Researcher: The chemical problem here is a mixed surface. Greasy target residues (V24, L25, F100, V106) and a run of prolines (P102, P104) invite nonpolar side chains, but D20 and R28 carry opposite charges beside them, and exposed loop backbone wants polar partners. The target is dihydroneopterin aldolase from Deinococcus, and the binder is a 73-residue helical miniprotein. Its helices 2 and 3 cover most of the site, and helix 4 reaches the proline loop.
Target sequence: MTSRVVLEGLEFHARHGVYDTEAVLGARFVVDAELHYDFAGLPDDLARAVNYAAVYDAIRDEVTGRRHNLIEVLTDRIARRLLCDQPTLERVVVRVHKPFAPLPGVFRDVYAELELRQDTARA
Starting binder: QELYFDLIESDDPEVGRIFRRAYEKVKPIFFEEHGDDGDNEEELALLVYAYAQQQEEDDPEILARIRAVLASR

Predicted complex (target, then binder):
């Protein structure tokens, strides 16, 4: 079964990165979160669905909270937080984008992506 | 890096001004961490170019011109 709700393109200003320039000036970060759970045939009842407003708040708290050197670490923390907060989820896919990463070149985007299953997170 | 900014201003004065503004923002932070040392010029340039692009992210025409200059390197 492959049903999901996706929060796509959540924009934040934050200070992740290894350089002091990043810690002082900040940068744009974008988060996508795929919330995979079986909602086919679900009753029209908010208590039985994943609360994506709570998901948004958790993502915002993680992105705008503690500073991390690596977007991989931020991605992992968000994914684990979502599975912990929302036991109904079967798995999540989280992407943290840093489109203006300080790299020697021209590129459209840079992002880390993590897929994490509920049973793996509980292990 | 200063000479490169001068060449850019000769070809595209608006992009050149954008890079110089970004440089003025980044330079004091960079000097505070690394000192006024020429050995880190490539790192300084990366940070300047990233910051300049981000400041113009809402202007696709200007951003494309910035990226064209960077790609010619």
């Amino acid at each position: 079964m492959t049903s999901r709700v996706v929060l796509e393109g959540l924009e934040f200003h934050a200070r992740h990165g290894v350089y002091d320039t990043e810690a002082v000036l900040g940068a744009r970060f974008v988060v996508d979160a795929e919330l995979h759970y079986d909602f086919a045939g679900l009753p029209d009842d908010l208590a039985r669905a994943v609360n994506y407003a709570a998901v948004y708040d958790a993502i915002r708290d993680e992105v705008t909270g503690r500073r991390h050197n690596l977007i991989e670490v931020l991605t992992d923390r968000i994914a684990r937080r979502l599975l912990c907060d929302q036991p109904t989820l079967e798995r999540v896919v989280v992407r943290v984008h840093k489109p203006f990463a300080p790299l020697p070149g021209v590129f459209r985007d840079v992002y880390a992506e993590l897929e994490l299953r509920q049973d793996t997170a509980r292990a | 890096q200063e000479l490169y900014f001068d060449l850019i201003e000769s070809d595209d004065p608006e992009v050149g001004r954008i890079f110089r503004r970004a440089y003025e923002k980044v330079k004091p932070i960079f000097f505070e961490e690394h000192g006024d040392d020429g050995d880190n010029e490539e790192e300084l340039a990366l940070l300047v170019y990233a910051y300049a692009q981000q400041q113009e992210e809402d202007d696709p025409e200007i951003l494309a011109r910035i990226r064209a200059v960077l790609a010619s390197r």

Modeller: Everything I say about structure or binding is computed; no experiment has yet checked any of it. The starting design is the first running best.

Researcher: Take a double mutant in binder helix 3: E to F at position 43, where E43 lies against target Y19, and Q to W at position 54, where Q54 touches A27 and F100 and hydrogen-bonds to the backbone of R28. Does binding get better or worse?

Modeller: Much worse, most likely, so the running best stands. The model finds no dependable way to dock this mutant, so there are no new contacts to read. Two bulky aromatics may be too large here, and tryptophan is a poor stand-in for glutamine's polar group, but the pair cannot be separated.

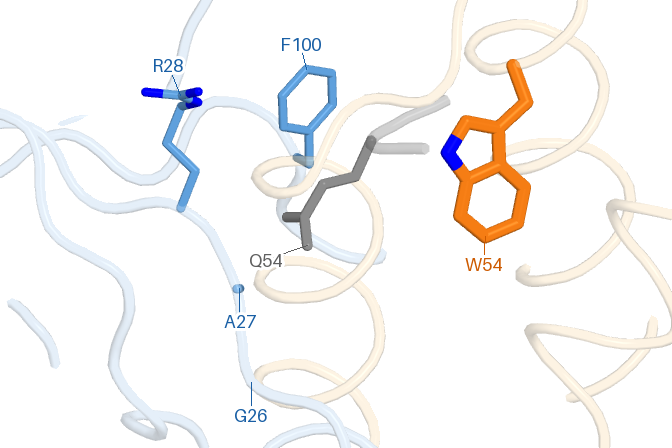
Close-up of Q to W at position 54, laid onto the earlier design's pose near target A27, R28 and F100, with the old side chain gray, the new one orange and the target blue. Only one of the repeated predictions is pictured each time, with dashes for its possible hydrogen bonds; the text follows the consensus of the predictions, so the two can differ.

Researcher: I only have budget for variants that improve binding. Does R to A at position 67 qualify? R67, in helix 4, rests on target V106 and hydrogen-bonds to the backbone of F107.

Modeller: It doesn't; binding is predicted to go down, and R67 is kept. A67 still meets V106 but has no polar group to reach F107. Losing that long, polar side chain probably costs more than is gained by new contacts from binder L3 to P104 and Y49 to the backbone of G105. V26 and L47 also lose contacts, with T21 and P102.

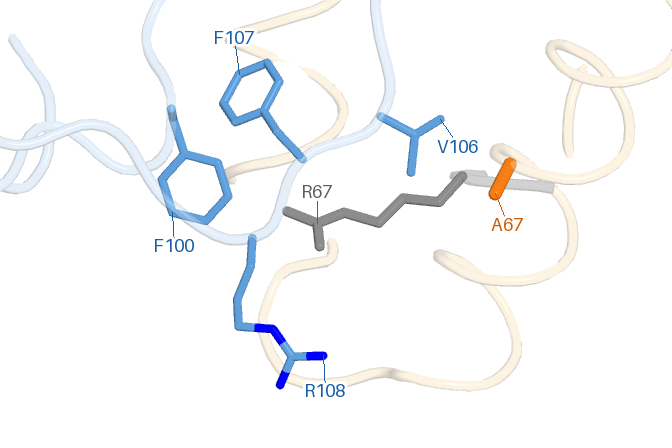
Close-up of R to A at position 67, near target V106 and F107.

Researcher: Now helix 2, with I to F at position 29 and E to I at position 33. I29 fills in against target D20, T21, V24 and L25; E33 sits on D20, a like charge. Would this mutant outcompete the running best?

Modeller: No, plausibly it would lose by a wide margin, and neither substitution is carried forward. The predicted complex falls apart, leaving no trustworthy contacts. Phenylalanine may be too big for isoleucine's place. Removing E33's charge might have been expected to help beside D20, so the contacts alone don't settle the cause.

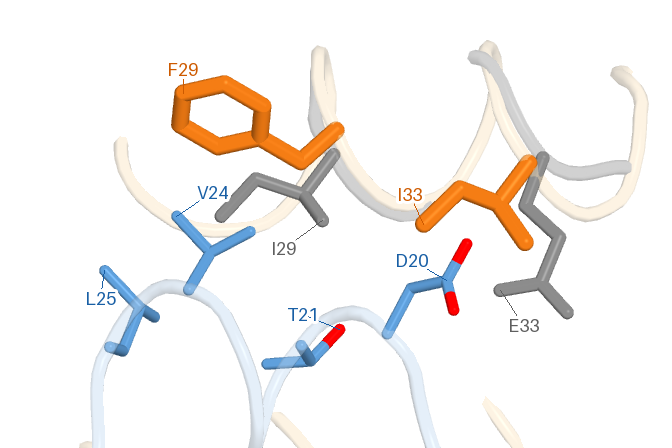
Close-up of I to F at position 29 and E to I at position 33, laid onto the earlier design's pose near target D20, T21, V24 and L25.

Researcher: Does V to I at position 26 weaken or strengthen the grip? V26, also in helix 2, touches target T21.

Modeller: Neither; the predicted grip is essentially unchanged, and V26 stays. I26 meets the same T21. One extra carbon on an already nonpolar side chain is a small change, which probably explains the tie.

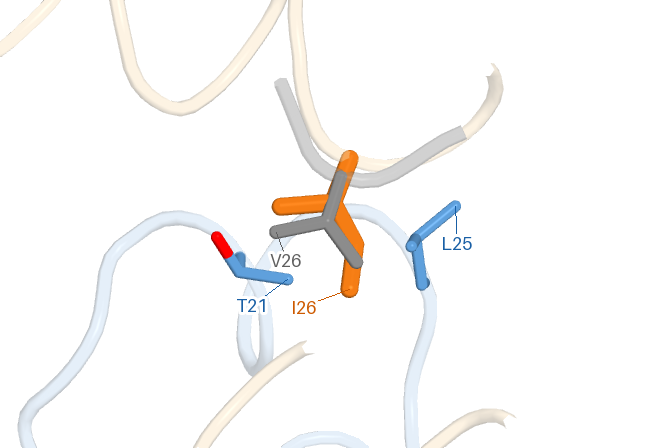
Close-up of V to I at position 26, near target T21 and L25.

Researcher: Predict the effect on complex formation of three substitutions: I to E at position 29, E to L at position 57 and R to Y at position 67. I29 and R67 have the contacts already described; E57, in the loop after helix 3, lies on target R28 and F100 and forms a salt bridge with R28.

Modeller: Complex formation is predicted to be strongly disfavoured, and the running best stands. Again no reliable docked arrangement emerges. A likely contributor is E29, which puts a negative charge among nonpolar residues and near D20, but three changes at once hide the individual shares.

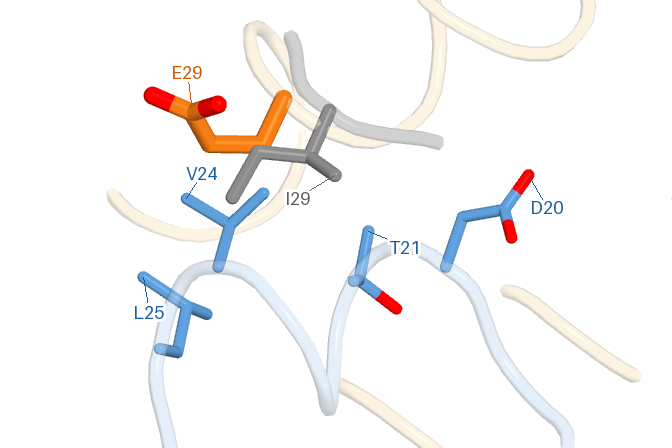
Close-up of I to E at position 29, near target D20, T21, V24 and L25.

Researcher: Next, K to I at position 25 with Q to N at position 54. K25, in helix 2, only grazes target L25, while Q54 keeps its contacts with A27, F100 and the R28 backbone. Better or worse?

Modeller: Better, most likely, and both substitutions carry forward. I25 now sits firmly against L25, and N54 keeps all of glutamine's contacts. Binder L63 also gains F100, while V26 loses T21. A nonpolar residue facing leucine is a sensible reason, though the pair was not split.

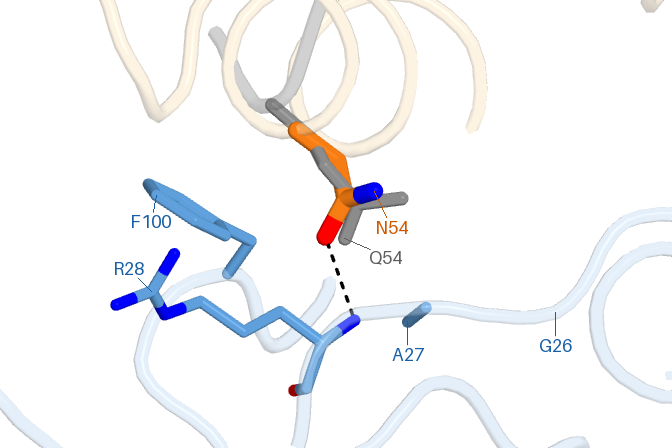
Close-up of Q to N at position 54, near target A27, R28 and F100.

Researcher: Does V to F at position 26 earn a place in the budget? In the running best, V26 has only light contact with target T21 and L25.

Modeller: It doesn't; binding is predicted to drop sharply, and V26 remains. The model no longer settles on a bound arrangement. Since isoleucine was tolerated here, the bulk of the aromatic ring, rather than greasiness, is the likely problem.

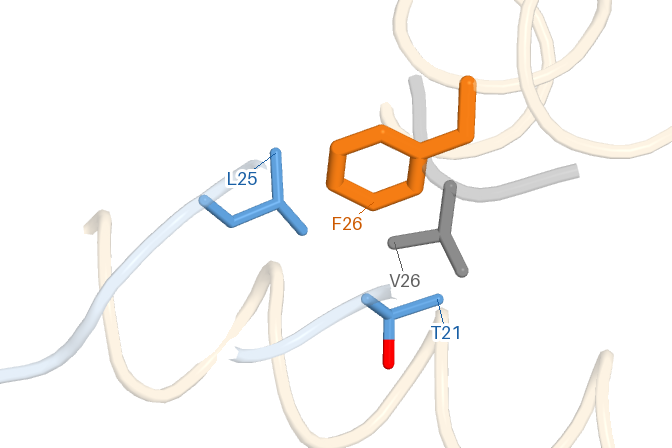
Close-up of V to F at position 26, near target T21 and L25.

Researcher: Would L to Y at position 70 outcompete the running best? L70, in helix 4, makes slight contact with target V106.

Modeller: Plausibly not; they look evenly matched, so L70 is retained for now. Y70 lies against P104 instead. Tyrosine's ring suits a proline, but the exchange of one modest contact for another may simply balance out.

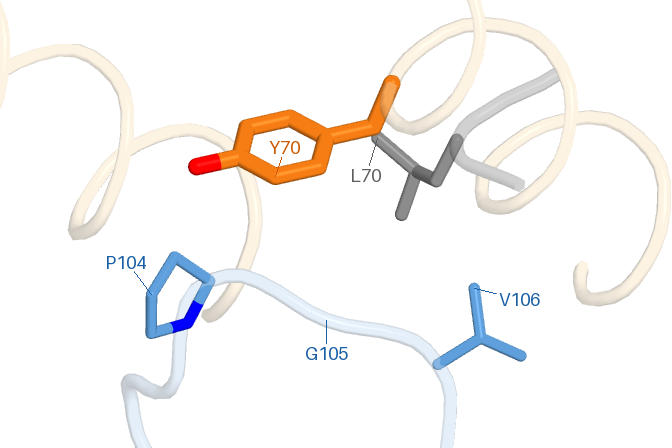
Close-up of L to Y at position 70, near target P104 and V106.

Researcher: What about the grip with N to Q at position 54 and E to F at position 57? N54 touches target A27 and F100 and hydrogen-bonds to the R28 backbone; E57 has its salt bridge with R28 and also touches F100.

Modeller: Predicted to be neither weaker nor stronger; the running best is unchanged. Q54 keeps the hydrogen bond and adds contact with R28 itself. F57 still covers R28 and F100 but gives up the salt bridge, and I25 loses L25. These gains and losses may offset each other.

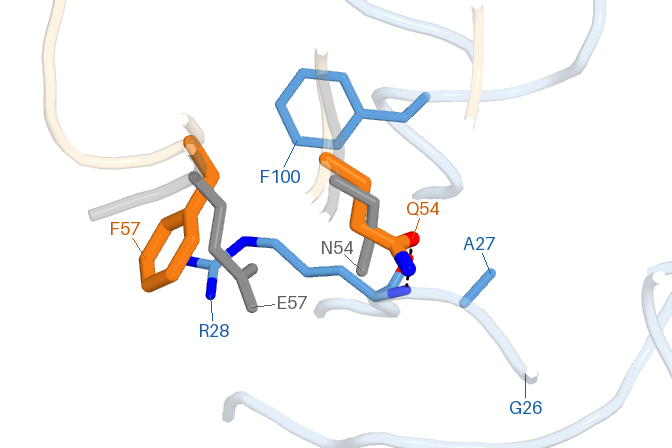
Close-up of N to Q at position 54 and E to F at position 57, near target A27, R28 and F100.

Researcher: Predict complex formation for E to R at position 57, which swaps the salt-bridge partner of target R28 for a like charge.

Modeller: Complex formation is predicted to be favoured, and R57 carries forward. R57 still lies on R28 and F100, but the charges now match. The listed contacts don't explain the gain; by simple charge reasoning it should have hurt.

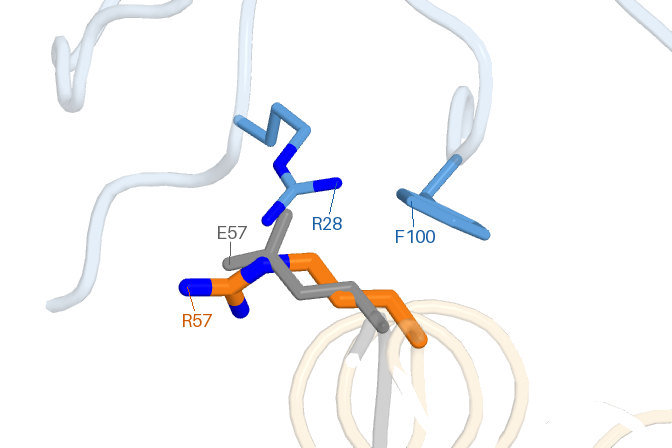
Close-up of E to R at position 57, near target R28 and F100.

Researcher: Three more together: I to A at position 25, L to F at position 46 and D to L at position 58. I25 grazes target L25, L46 in helix 3 covers P102, L103 and P104, and D58 in the loop has a salt bridge with R28. Better or worse?

Modeller: Much worse, most likely, and none is kept. No bound pose can be trusted. The mutant trims a nonpolar side chain, enlarges another and deletes a charge that pairs with R28; any of these could contribute, and the prediction doesn't say which dominates.

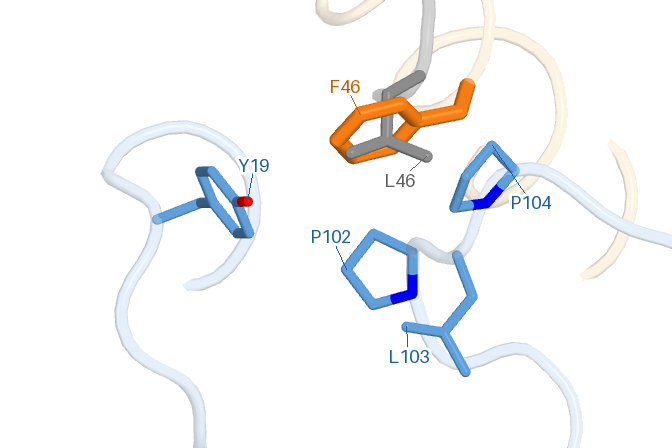
Close-up of L to F at position 46, near target P102, L103 and P104.

Researcher: Do I to S at position 29 and L to A at position 70 qualify as an improvement? I29 now touches target T21, V24 and L25; L70 touches P104 and G105.

Modeller: They don't; binding is predicted to go down, and both originals stay. S29 hydrogen-bonds to T21 and keeps V24 but loses L25, while A70 reaches nothing on the target. V26 regains T21. Lost nonpolar surface is the probable reason, shared between the two positions in unknown proportion.

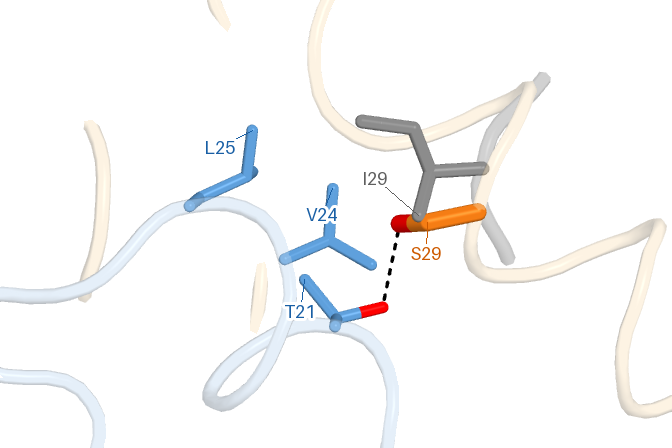
Close-up of I to S at position 29, near target T21, V24 and L25.

Researcher: Would E to L at position 43, alone, outcompete the running best? E43 lies against target Y19.

Modeller: Plausibly not; the two are predicted to be level, and E43 is kept. L43 rests on the same Y19. Both side chains can cover the tyrosine, so the charge seems to matter little.

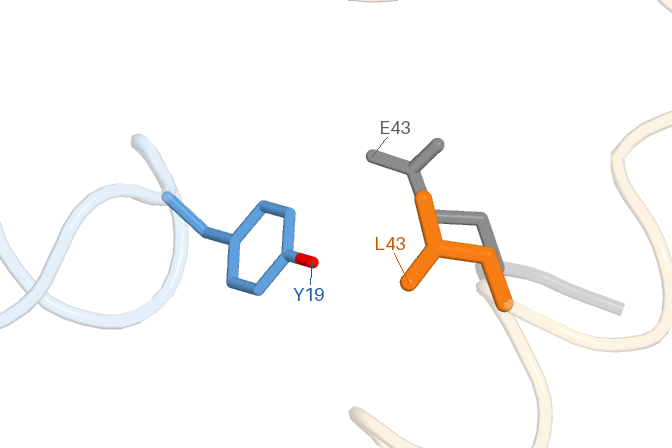
Close-up of E to L at position 43, near target Y19.

Researcher: Now that substitution again, with F to Y at binder position 19 and L to Y at position 70. Binder F19, in helix 2, has no lasting contact with the target; E43 meets target Y19, and L70 meets P104 and G105. Is the grip weaker or stronger?

Modeller: Stronger, by prediction, and all three carry forward. L43 stays on target Y19, Y70 holds P104, and binder Y19 still touches nothing. Elsewhere, I29 gains D20 and E33 hydrogen-bonds to the D20 backbone, while L47 loses T21. Those helix 2 contacts may help, but no single substitution can claim the gain: L43 alone was neutral, as was Y70 in an earlier background.

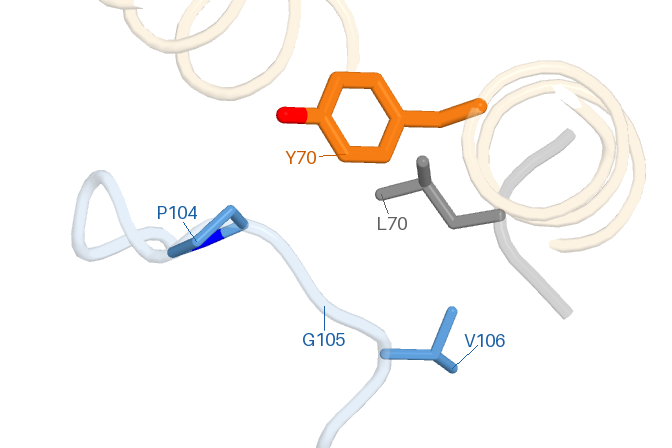
Close-up of L to Y at position 70, near target P104 and G105.

Researcher: Predict complex formation for A to S at position 50 with I to V at position 66. A50, in helix 3, touches target P102; I66, in helix 4, faces no target residue.

Modeller: Predicted to leave complex formation unaffected, so A50 and I66 stay. S50 keeps P102 and hydrogen-bonds to the F100 backbone, V66 remains without contact, and R67 regains the F107 backbone. Why these added polar contacts bring no benefit isn't clear from the model.

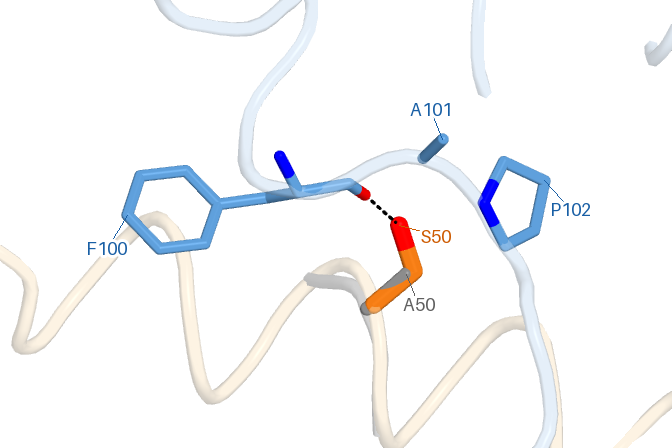
Close-up of A to S at position 50, near target F100 and P102.

Researcher: Keep S at position 50 in place of A50, which touches P102, and add E to R at position 2 and I to K at position 25. E2, in helix 1, is clear of the target; I25 covers target L25. Better or worse?

Modeller: Most likely neither, and the running best stands. S50 makes the same two contacts as before, R2 makes none, and K25 falls back to a light brush with L25. The serine's hydrogen bond may be offsetting the lost nonpolar contact.

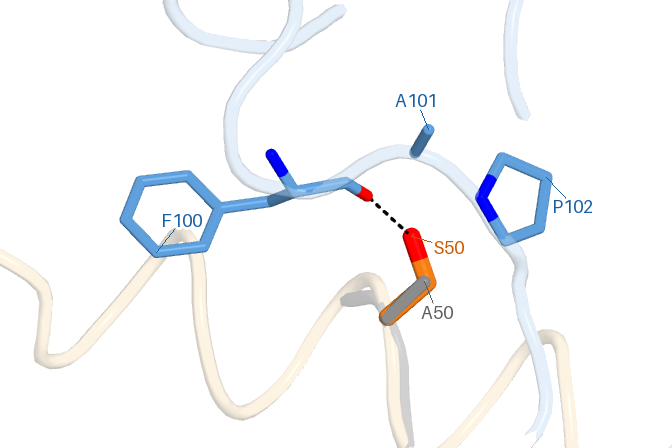
Close-up of A to S at position 50, with E to R at position 2 and I to K at position 25 also in the mutant, near target F100 and P102.

Researcher: And does this one merit budget: A to S at position 50 and I to K at position 25 again, now with G to P at position 38? G38 is in a loop away from the target; A50 and I25 touch P102 and L25.

Modeller: It doesn't; binding is predicted to be flat, and nothing carries forward. S50 and K25 behave as before, and P38 also stays clear of the target. With no new contact from the loop, a similar result is unsurprising.

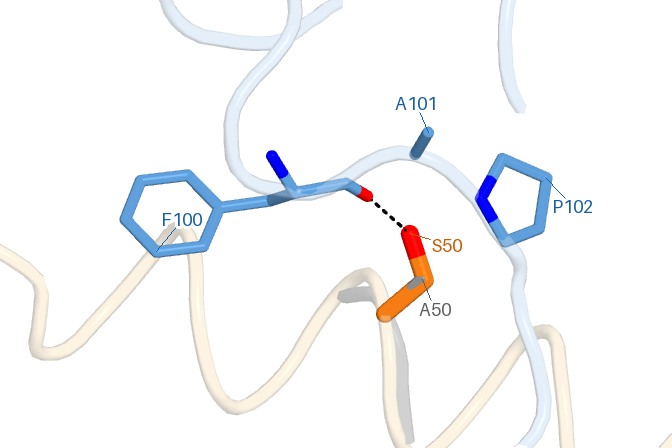
Close-up of A to S at position 50, with I to K at position 25 and G to P at position 38 also in the mutant, near target F100 and P102.

Researcher: Which design is best overall, then?

Modeller: The one carrying Y19, I25, L43, N54, R57 and Y70, predicted to bind far better than the start.
Final binder: QELYFDLIESDDPEVGRIYRRAYEIVKPIFFEEHGDDGDNEELLALLVYAYAQNQERDDPEILARIRAVYASR

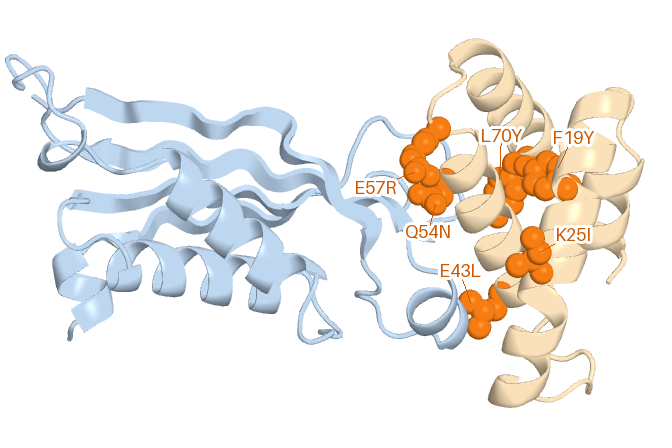
The whole final complex, with the target pale blue, the binder pale orange and the side chains that differ from the start shown as orange spheres.

Researcher: What does this target want from a binder?

Modeller: The predictions favor a nonpolar core on helices 2 and 3. I29 sits against D20, T21, V24 and L25, and L46 and L47 cover the proline loop and Y19. Every replacement tried at position 29 (F, E or S) came with a loss, though always alongside other changes. Position 26 wants a compact aliphatic: valine and isoleucine tie, while phenylalanine alone is predicted to be ruinous.

Around that core, polar reach matters. Position 54 suits asparagine or glutamine, which touch A27 and F100 and bond to the R28 backbone. Position 67 favors arginine over alanine. D58 pairs with R28, but its value was never isolated. Arginine at 57 is favored over glutamate, for reasons the contacts don't reveal.

Other positions are forgiving: glutamate or leucine at 43, alanine or serine at 50, and leucine or tyrosine at 70. Isoleucine at 25 arrived with a gain, yet returning to lysine alongside serine at 50 cost nothing visible, so its worth is uncertain.

What to avoid is added bulk at 26 and, more tentatively, large aromatics at 29, 43, 46 and 54, since those appeared only in failed combinations. A charge or a small polar group at 29 also looks unwise.